Researcher: The target is a DUF6968 family protein from Brevibacterium aurantiacum, possibly a single domain: MFTHIFYSHFHGASVRVSMDRPQQQHDGDYYCTVNIQCAKAEVDTSMNAYGVDPFQAIEAAVTIARAQMKHMDPELIVS

The starting binder is a nanobody: QVQLVESGGGLVQPGRSLRLSCAASGYKFKNADMAWYRQAPGKQRELVASILKKRMIVYADSVKGRFTISRDNGKNTVYLQMNSLKPEDTAVYYCNVPLMDYWGQGTQVTVSS

The two are predicted to dock like this:
Amino acid sequence: MFTHIFYSHFHGASVRVSMDRPQQQHDGDYYCTVNIQCAKAEVDTSMNAYGVDPFQAIEAAVTIARAQMKHMDPELIVS
Amino acid sequence: QVQLVESGGGLVQPGRSLRLSCAASGYKFKNADMAWYRQAPGKQRELVASILKKRMIVYADSVKGRFTISRDNGKNTVYLQMNSLKPEDTAVYYCNVPLMDYWGQGTQVTVSS
């Protein structure tokens, strides 16, 4: 599991973003679970990013995690 | 100039289905990332589903198995098929390009008896 913590100026609070390692579904595809937590904003959401192999699932998870960081702090620079 | 227009919202009873559409202009959806977010009154905007490159898809745990995201590149449109709707799905639904500040106006979905 990977965890990144940053301060959101928009919410005035720390945000925790976590990503689990890829896991395989019974159909052969892979997924990574991404969590976003910010107690002050009452955010605790979980999402699964899917791909045809573990690297693609990671790519999907990273893409959405970075978008979530931008939404939790619009002034944050993400590329 | 990018414009995103959501449609397909409405008032439905629990257990019913709706299909939302997001049509884009000034931006090509082919191989592009697209997301659906929703915001209930007094709540933060939350991710519902995202369609990324071919075969990469993301779903929030709360909608997994009930909602399906898809796209039609010929129509430059992304869809959200919402089945087995629940009162907690009531929200304004927005389409967005992840990592970009492109948002539509939103479409209201209300699930109530």
């Amino acid at each position: 599991m990977f965890t990144h913590i940053f301060y959101s100026h928009f919410h005035g609070a720390s945000v925790r973003v976590s990503m689990d390692r890829p896991q395989q579904q019974h159909d052969g595809d892979y997924y990574c679970t991404v969590n976003i937590q910010c107690a002050k904003a009452e955010v605790d959401t979980s999402m699964n990013a899917y791909g045809v192999d573990p690297f693609q699932a990671i790519e999907a998870a990273v893409t959405i995690a970075r978008a979530q960081m931008k939404h939790m702090d619009p002034e944050l620079i993400v590329s | 100039q990018v414009q995103l227009v959501e449609s397909g919202g409405g008032l439905v009873q629990p257990g019913r289905s709706l299909r939302l559409s997001c049509a884009a202009s000034g931006y090509k959806f082919k191989n592009a990332d697209m997301a659906w977010y929703r915001q209930a009154p007094g709540k933060q905007r939350e991710l519902v589903a995202s369609i990324l490159k071919k075969r990469m898809i993301v779903y929030a745990d709360s909608v997994k198995g009930r909602f399906t995201i898809s796209r039609d590149n010929g129509k430059n449109t992304v869809y959200l098929q919402m089945n087995s709707l629940k009162p907690e799905d009531t929200a304004v639904y927005y389409c967005n390009v992840p990592l970009m500040d492109y948002w539509g106006q939103g479409t209201q979905v209300t699930v109530s008896s």

Where do they meet?

Modeller: The target presents a helical face from Gln56 to His71, beside a strand running through Ser46 to Tyr50. The nanobody's CDR2 pairs with that strand backbone to backbone and rests against the helix, while its framework residues Tyr37 and Trp103 meet target His71. These structures are computer models, and every binding outcome is a prediction drawn from them. Numbering is sequential along each chain, not an antibody scheme, and all mutations are in the nanobody.

Researcher: Is Leu52 to Ala with Tyr59 to Trp deleterious to binding?

Modeller: Yes, severely, by prediction. In CDR2, Leu52 rests on target Ala60 and Thr63, while Tyr59 pairs its backbone with target Asn48 and lies against target Tyr50. Alanine may leave a gap and tryptophan may crowd the strand, but the candidate has no reliable placement to show either.

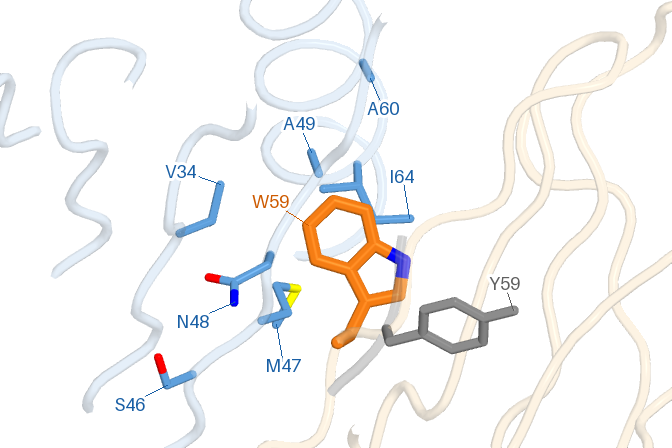
Tyr59 to Trp near target Met47, Asn48 and Ala49, overlaid on the earlier pose; in close-ups, old side chains are gray, new ones orange and target residues blue. The close-ups each come from a single predicted structure, whose polar contacts are dashed; only those that persist from model to model count as bonds in the text.

Researcher: Tell me whether Met56 to Gly, Pro98 to Val and Leu99 to Trp gain or lose affinity.

Modeller: They lose predicted affinity. CDR2's Met56 covers target Gln56, Glu59 and Ala60. In CDR3, Pro98 grazes target Ala67, and Leu99 sits on target Arg66 and Ala67. Glycine removes a side chain and tryptophan adds bulk, though the new contacts are too uncertain to read. The starting design stays.

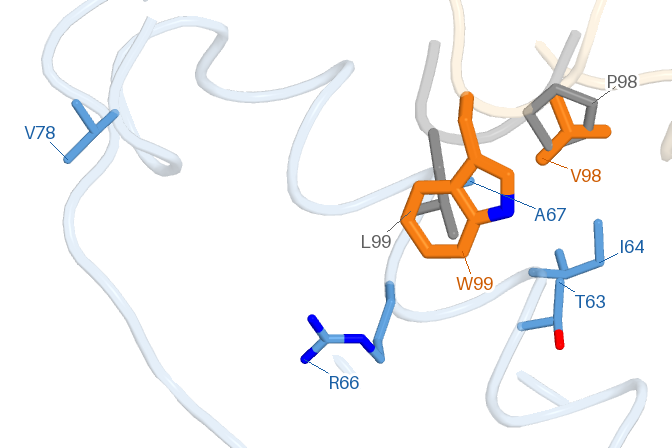
Leu99 to Trp and Pro98 to Val near target Thr63, Arg66 and Ala67.

Researcher: Up, down or flat: binding after Asp33 to Asn and Ile57 to Leu?

Modeller: Up, in the prediction, making this the best design so far. Position 33 in CDR1 loses a negative charge but still only brushes target Thr63. Leu57 in CDR2 keeps isoleucine's backbone hydrogen bond to target Tyr50. These unchanged contacts don't explain the gain. Both mutations carry forward.

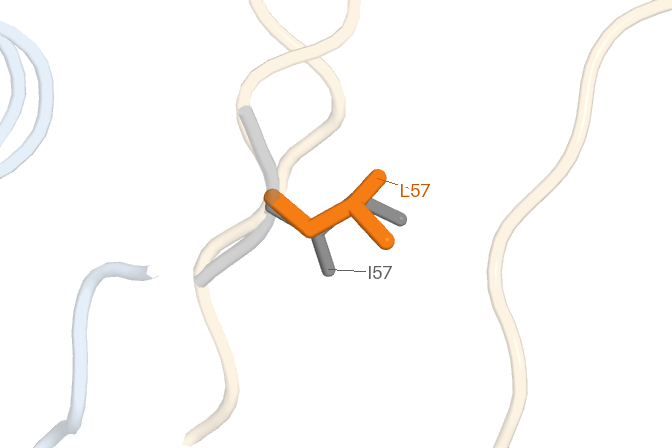
Ile57 to Leu, with no target residue near enough to draw.

Researcher: Verdict on Lys54 to Asp, Met56 to Ala and Pro98 to Ile?

Modeller: Predicted to be beneficial. In CDR2, Lys54 hardly reaches target Gln56, whereas Asp54 hydrogen-bonds to it through both backbone and side chain, despite the like charge of nearby target Glu59. Ala56 keeps only methionine's contact with target Gln56. Ile98 lightly touches target Thr63 and Ile64 as well as Ala67. The new hydrogen bonds plausibly help, though no mutation is isolated. All three enter the best design so far.

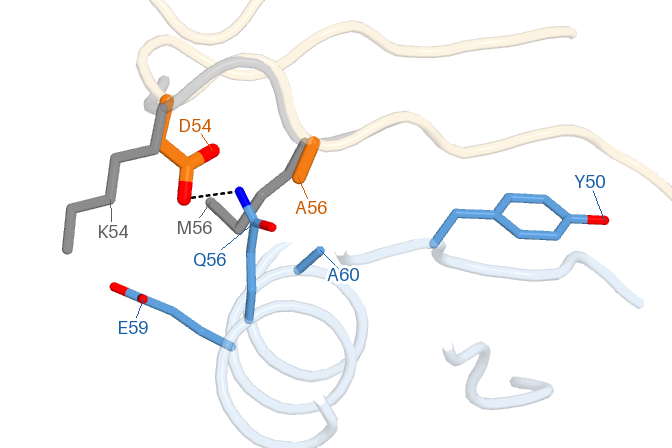
Met56 to Ala and Lys54 to Asp beside target Gln56, Glu59 and Ala60.

Researcher: Are Ala56 to Ile, Val58 to Pro and Leu99 to Ile deleterious?

Modeller: Yes, the predicted loss is large, and the docking is unresolved. CDR2's Val58 nestles among target Met47, Ala49 and Ile64, and proline could distort the paired strand there. The isoleucines also reshape position 56's contact with target Gln56 and position 99's, now with target Ala67 and Val78.

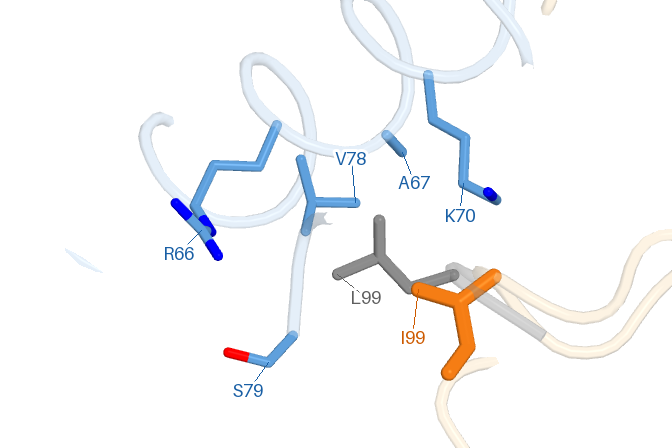
Leu99 to Ile near target Ala67 and Val78, overlaid on the earlier pose.

Researcher: Do Ala56 to Asn, Tyr59 to Gln and Leu99 to Ile gain or lose affinity?

Modeller: They lose a great deal of computed affinity, with no dependable pose. Glutamine removes the ring lying against target Tyr50, and asparagine puts a larger, polar group beside target Gln56. Ile99 recurs, but its own effect remains unknown.

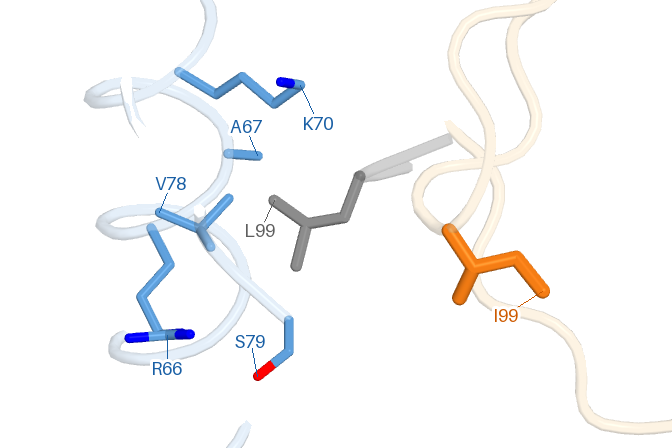
Leu99 to Ile overlaid on the earlier pose, with target Arg66, Ala67 and Val78.

Researcher: Up, down or flat after Asp54 to Leu, Ala56 to His and Tyr59 to Gln?

Modeller: Far down, as modelled. Leucine cannot make aspartate's side-chain hydrogen bond to target Gln56, histidine needs more room than alanine, and the ring against target Tyr50 goes again. Without a trustworthy complex, these remain possible causes.

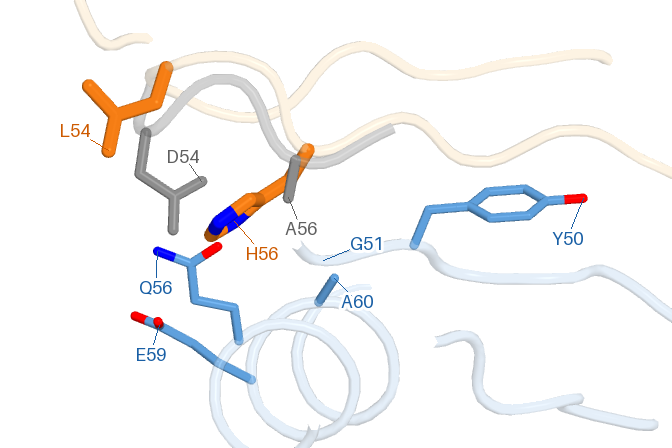
Ala56 to His and Asp54 to Leu near target Tyr50, Gln56 and Glu59.

Researcher: Verdict on Asp54 to Asn with Ala56 to Gly?

Modeller: Strongly detrimental, in the prediction. Asn54 keeps the backbone hydrogen bond to target Gln56, loses the side-chain one, and bonds to target Glu59 instead of repelling it. Gly56 only skims target Tyr50, Gln56 and Ala60. Removing the repulsion is not enough here; perhaps the hold on target Gln56 matters more, or glycine loosens the loop.

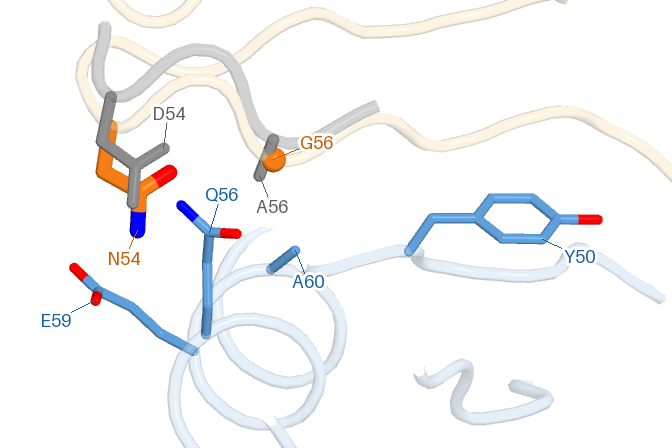
Asp54 to Asn and Ala56 to Gly beside target Gln56, Glu59 and Ala60.

Researcher: Are Ser50 to Trp, Leu52 to His and Val58 to Tyr deleterious?

Modeller: Yes, heavily, the prediction says, and it leaves the orientation unsettled. CDR2's Ser50 just reaches target Ile64, which Val58 also contacts. Two large rings could overcrowd that spot, while histidine brings polarity to Leu52's seat on target Ala60 and Thr63.

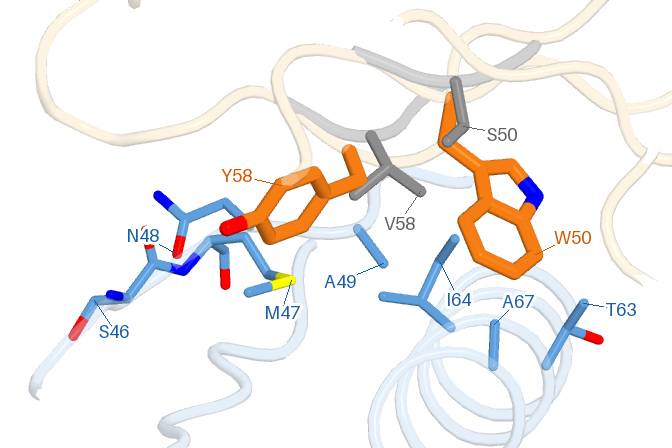
Val58 to Tyr and Ser50 to Trp near target Met47, Ala49 and Ile64, overlaid on the earlier pose.

Researcher: Tell me whether Ser50 to Thr, Leu52 to Ile and Leu99 to Trp gain or lose affinity.

Modeller: Predicted affinity falls sharply, with no convincing fit. Threonine and isoleucine branch next to the backbone, which might sit badly against the target's helix around Ala60 and Ile64. Tryptophan's bulk at target Ala67 and Val78 could equally be responsible.

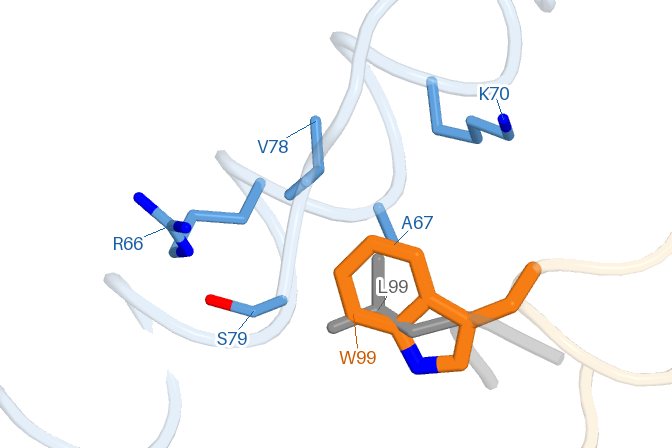
Leu99 to Trp near target Ala67, Lys70 and Val78.

Researcher: Which way does binding go after Leu52 to Pro, Tyr59 to Asp and Leu99 to Arg?

Modeller: Steeply down, by prediction, and the new contacts are unknown. Proline may bend CDR2 where it meets the helix, aspartate gives up the ring against target Tyr50, and arginine brings positive charge near target Arg66 and Lys70.

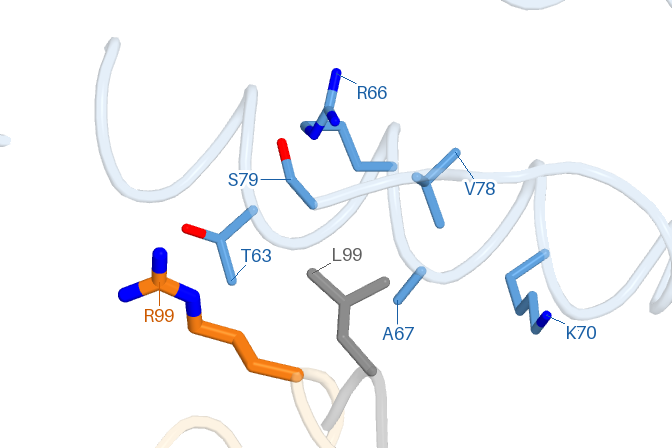
Leu99 to Arg near target Arg66, Lys70 and Val78.

Researcher: Verdict on Ala56 to His, Leu57 to Met and Val58 to Ile?

Modeller: Computed to be very detrimental, with no clear docking. Leu57 bonds to target Tyr50 through its backbone, which methionine could also do. Extra bulk on either side, against target Gln56 and Ile64, might disturb that pairing.

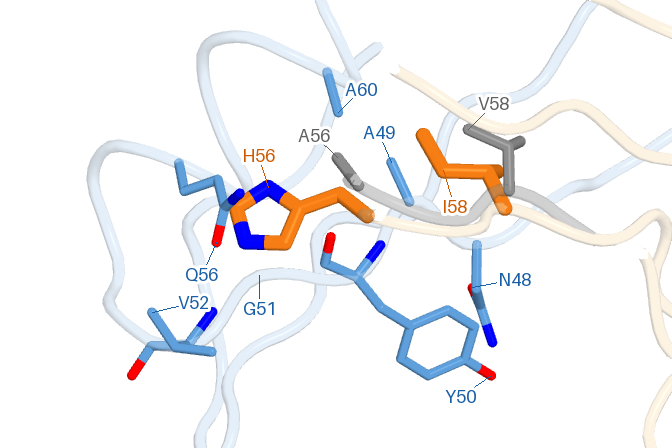
Val58 to Ile and Ala56 to His near target Ala49, Tyr50 and Gln56, overlaid on the earlier pose.

Researcher: Is Asp54 to Thr with Val58 to Ile deleterious?

Modeller: Yes, predicted binding is weaker. Ile58 keeps valine's contacts with target Met47, Ala49 and Ile64, so it can be accommodated. Thr54 loses the hydrogen bonds to target Gln56 and merely brushes it and target Glu59. That makes position 54 the likelier cause, though this is an inference.

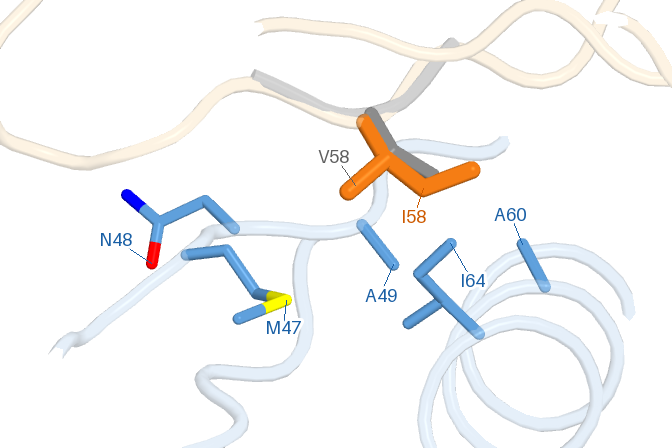
Val58 to Ile among target Met47, Ala49 and Ile64.

Researcher: Do Asn33 to Gln, Val58 to Met and Tyr59 to Trp gain or lose affinity?

Modeller: They are expected to lose much of it. Asn33 has only a glancing contact with target Thr63, so I suspect the larger side chains at 58 and 59, along the target's strand. The pose is too doubtful to confirm that.

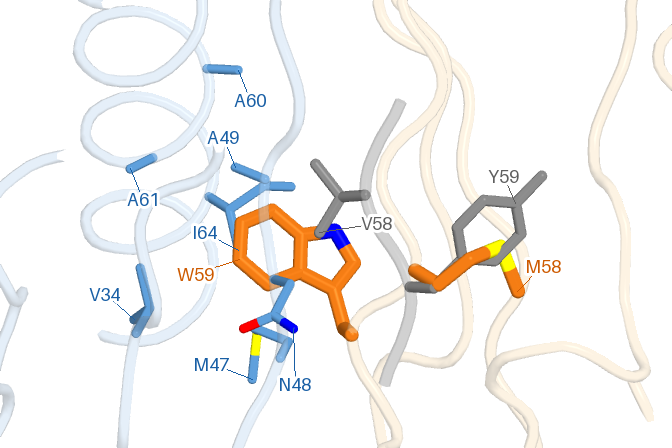
Tyr59 to Trp and Val58 to Met near target Met47, Asn48 and Ile64, overlaid on the earlier pose.

Researcher: Up, down or flat after Leu52 to His, Val58 to Asn and Tyr59 to Leu?

Modeller: Well down, as computed, with no settled complex. Polar groups replace the hydrocarbon against target Ala60, Met47 and Ile64, and burying them without hydrogen-bond partners is generally costly. Leucine also lacks the flat ring that meets target Tyr50.

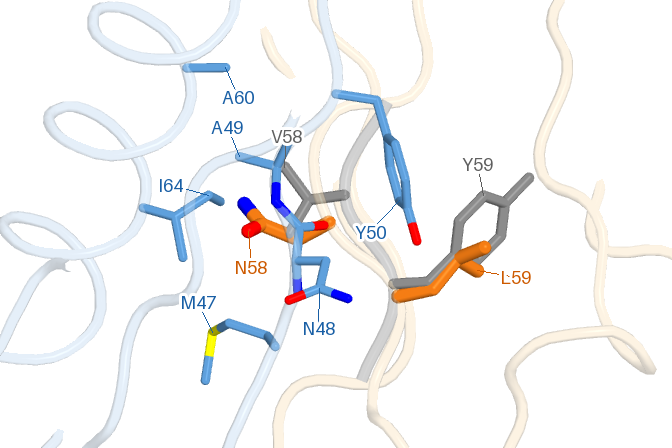
Val58 to Asn and Tyr59 to Leu near target Met47, Tyr50 and Ile64, overlaid on the earlier pose.

Researcher: Verdict on Asp54 to Gly, Val58 to Pro and Tyr59 to Phe?

Modeller: Highly detrimental, by prediction, and its placement is uncertain. Phenylalanine preserves the ring, but glycine removes the side chain bonded to target Gln56, and proline may kink the strand. This says little about phenylalanine alone.

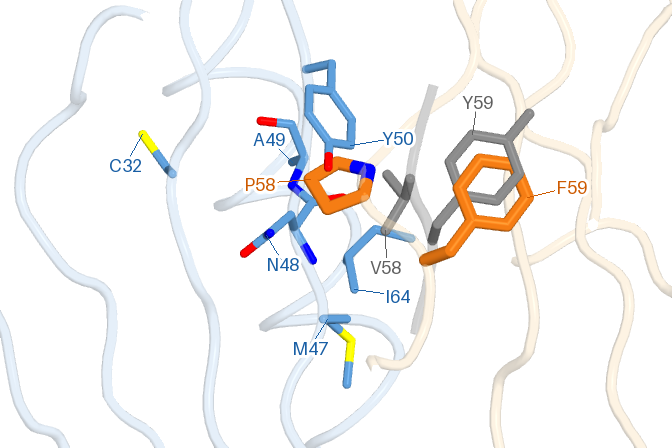
Val58 to Pro and Tyr59 to Phe near target Asn48, Tyr50 and Ile64, overlaid on the earlier pose.

Researcher: Are Asp54 to Gly, Leu57 to Ile and Leu99 to Asn deleterious?

Modeller: Yes, modelled binding drops steeply, with no credible arrangement. The candidate gives up aspartate at target Gln56, reverses the earlier mutation beside target Tyr50, and puts an amide by target Ala67 and Val78. Their effects can't be separated.

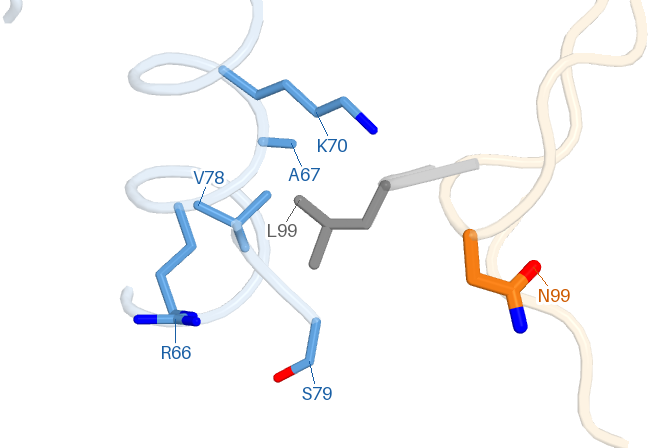
Leu99 to Asn near target Arg66, Ala67 and Val78.

Researcher: Tell me whether Lys28 to Thr, Leu99 to Glu and Met100 to Pro gain or lose affinity.

Modeller: They gain predicted affinity, and all three join the best design so far. Positions 28 in CDR1 and 100 in CDR3 make no lasting target contact before or after, and Glu99 gives up leucine's contacts with target Ala67 and Val78.

The gains appear in the framework. Tyr37 trades its hydrogen bond with target Gln68 for one with target His71, while Arg45 lets go of that histidine. Gln44 now leans on target Met72 and bonds to the backbone of target Asp73. A reshaped CDR3 may let the framework settle differently, but no single mutation can be credited.

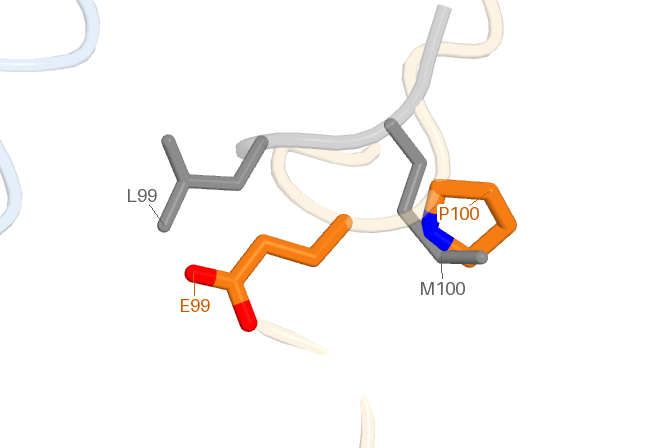
Leu99 to Glu and Met100 to Pro, with the old binder overlaid on the new pose and no target residue near enough to draw.

Researcher: Up, down or flat after Ala56 to Phe, Tyr59 to Glu and Asn96 to Ser?

Modeller: Far down, in the prediction. Phe56 extends its contact from target Gln56 to Glu59 and Ala60. Glu59 in the binder keeps the backbone pairing with target Asn48 and the contact with target Tyr50, adding a hydrogen bond to the latter. Framework Leu47 gains target Met47. However, Ser96 in CDR3 loses asparagine's faint touch on target His71, and the newly gained Tyr37 and Gln44 contacts disappear. Those losses may outweigh the local gains.

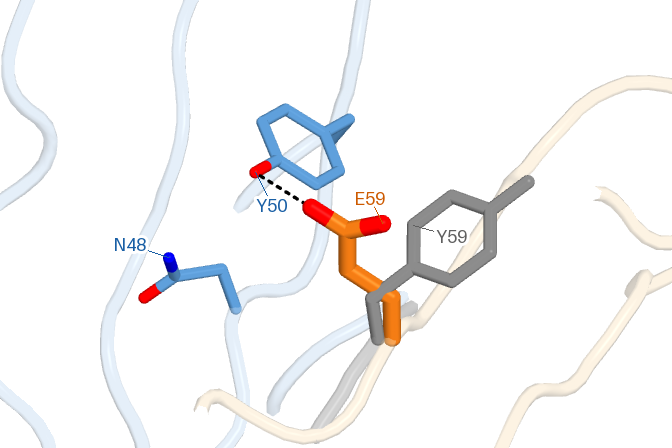
Tyr59 to Glu beside target Asn48 and Tyr50.

Researcher: Which design is best overall?

Modeller: The one carrying Thr28, Asn33, Asp54, Ala56, Leu57, Ile98, Glu99 and Pro100. It is predicted to bind far better than the start, with moderate confidence in its interface: QVQLVESGGGLVQPGRSLRLSCAASGYTFKNANMAWYRQAPGKQRELVASILKDRALVYADSVKGRFTISRDNGKNTVYLQMNSLKPEDTAVYYCNVIEPDYWGQGTQVTVSS

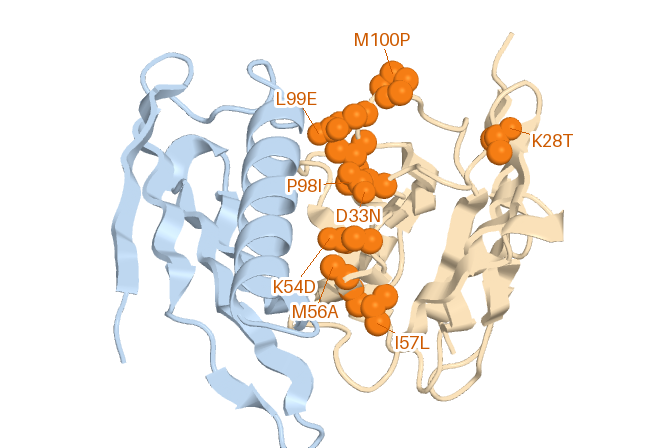
The final complex, with the target pale blue, the binder pale orange and side chains differing from the start as orange spheres.

Researcher: What does this target want from a binder?

Modeller: The predictions favor an intact backbone pairing, with binder Leu57, Tyr59 and Asp61 bonded to target Tyr50, Asn48 and Ser46. They favor compact hydrophobic side chains alongside: Val58 among target Met47, Ala49 and Ile64, and Leu52 on target Ala60 and Thr63, with a small Ser50 nearby. At target Gln56, the preferred pair is a hydrogen-bonding Asp54 and a small Ala56.

At the helix's other end, binder Tyr37, Asp101 and Trp103 surround target His71, and Gln44 bonds to the backbone of target Asp73. Position 99 need not touch the target.

The predictions argue against proline or large rings at 52 and 58, polar groups at those hydrophobic contacts, glycine or added bulk at 56, and replacing Asp54 or Tyr59. Because the mutations come in groups, these preferences are inferred from combinations.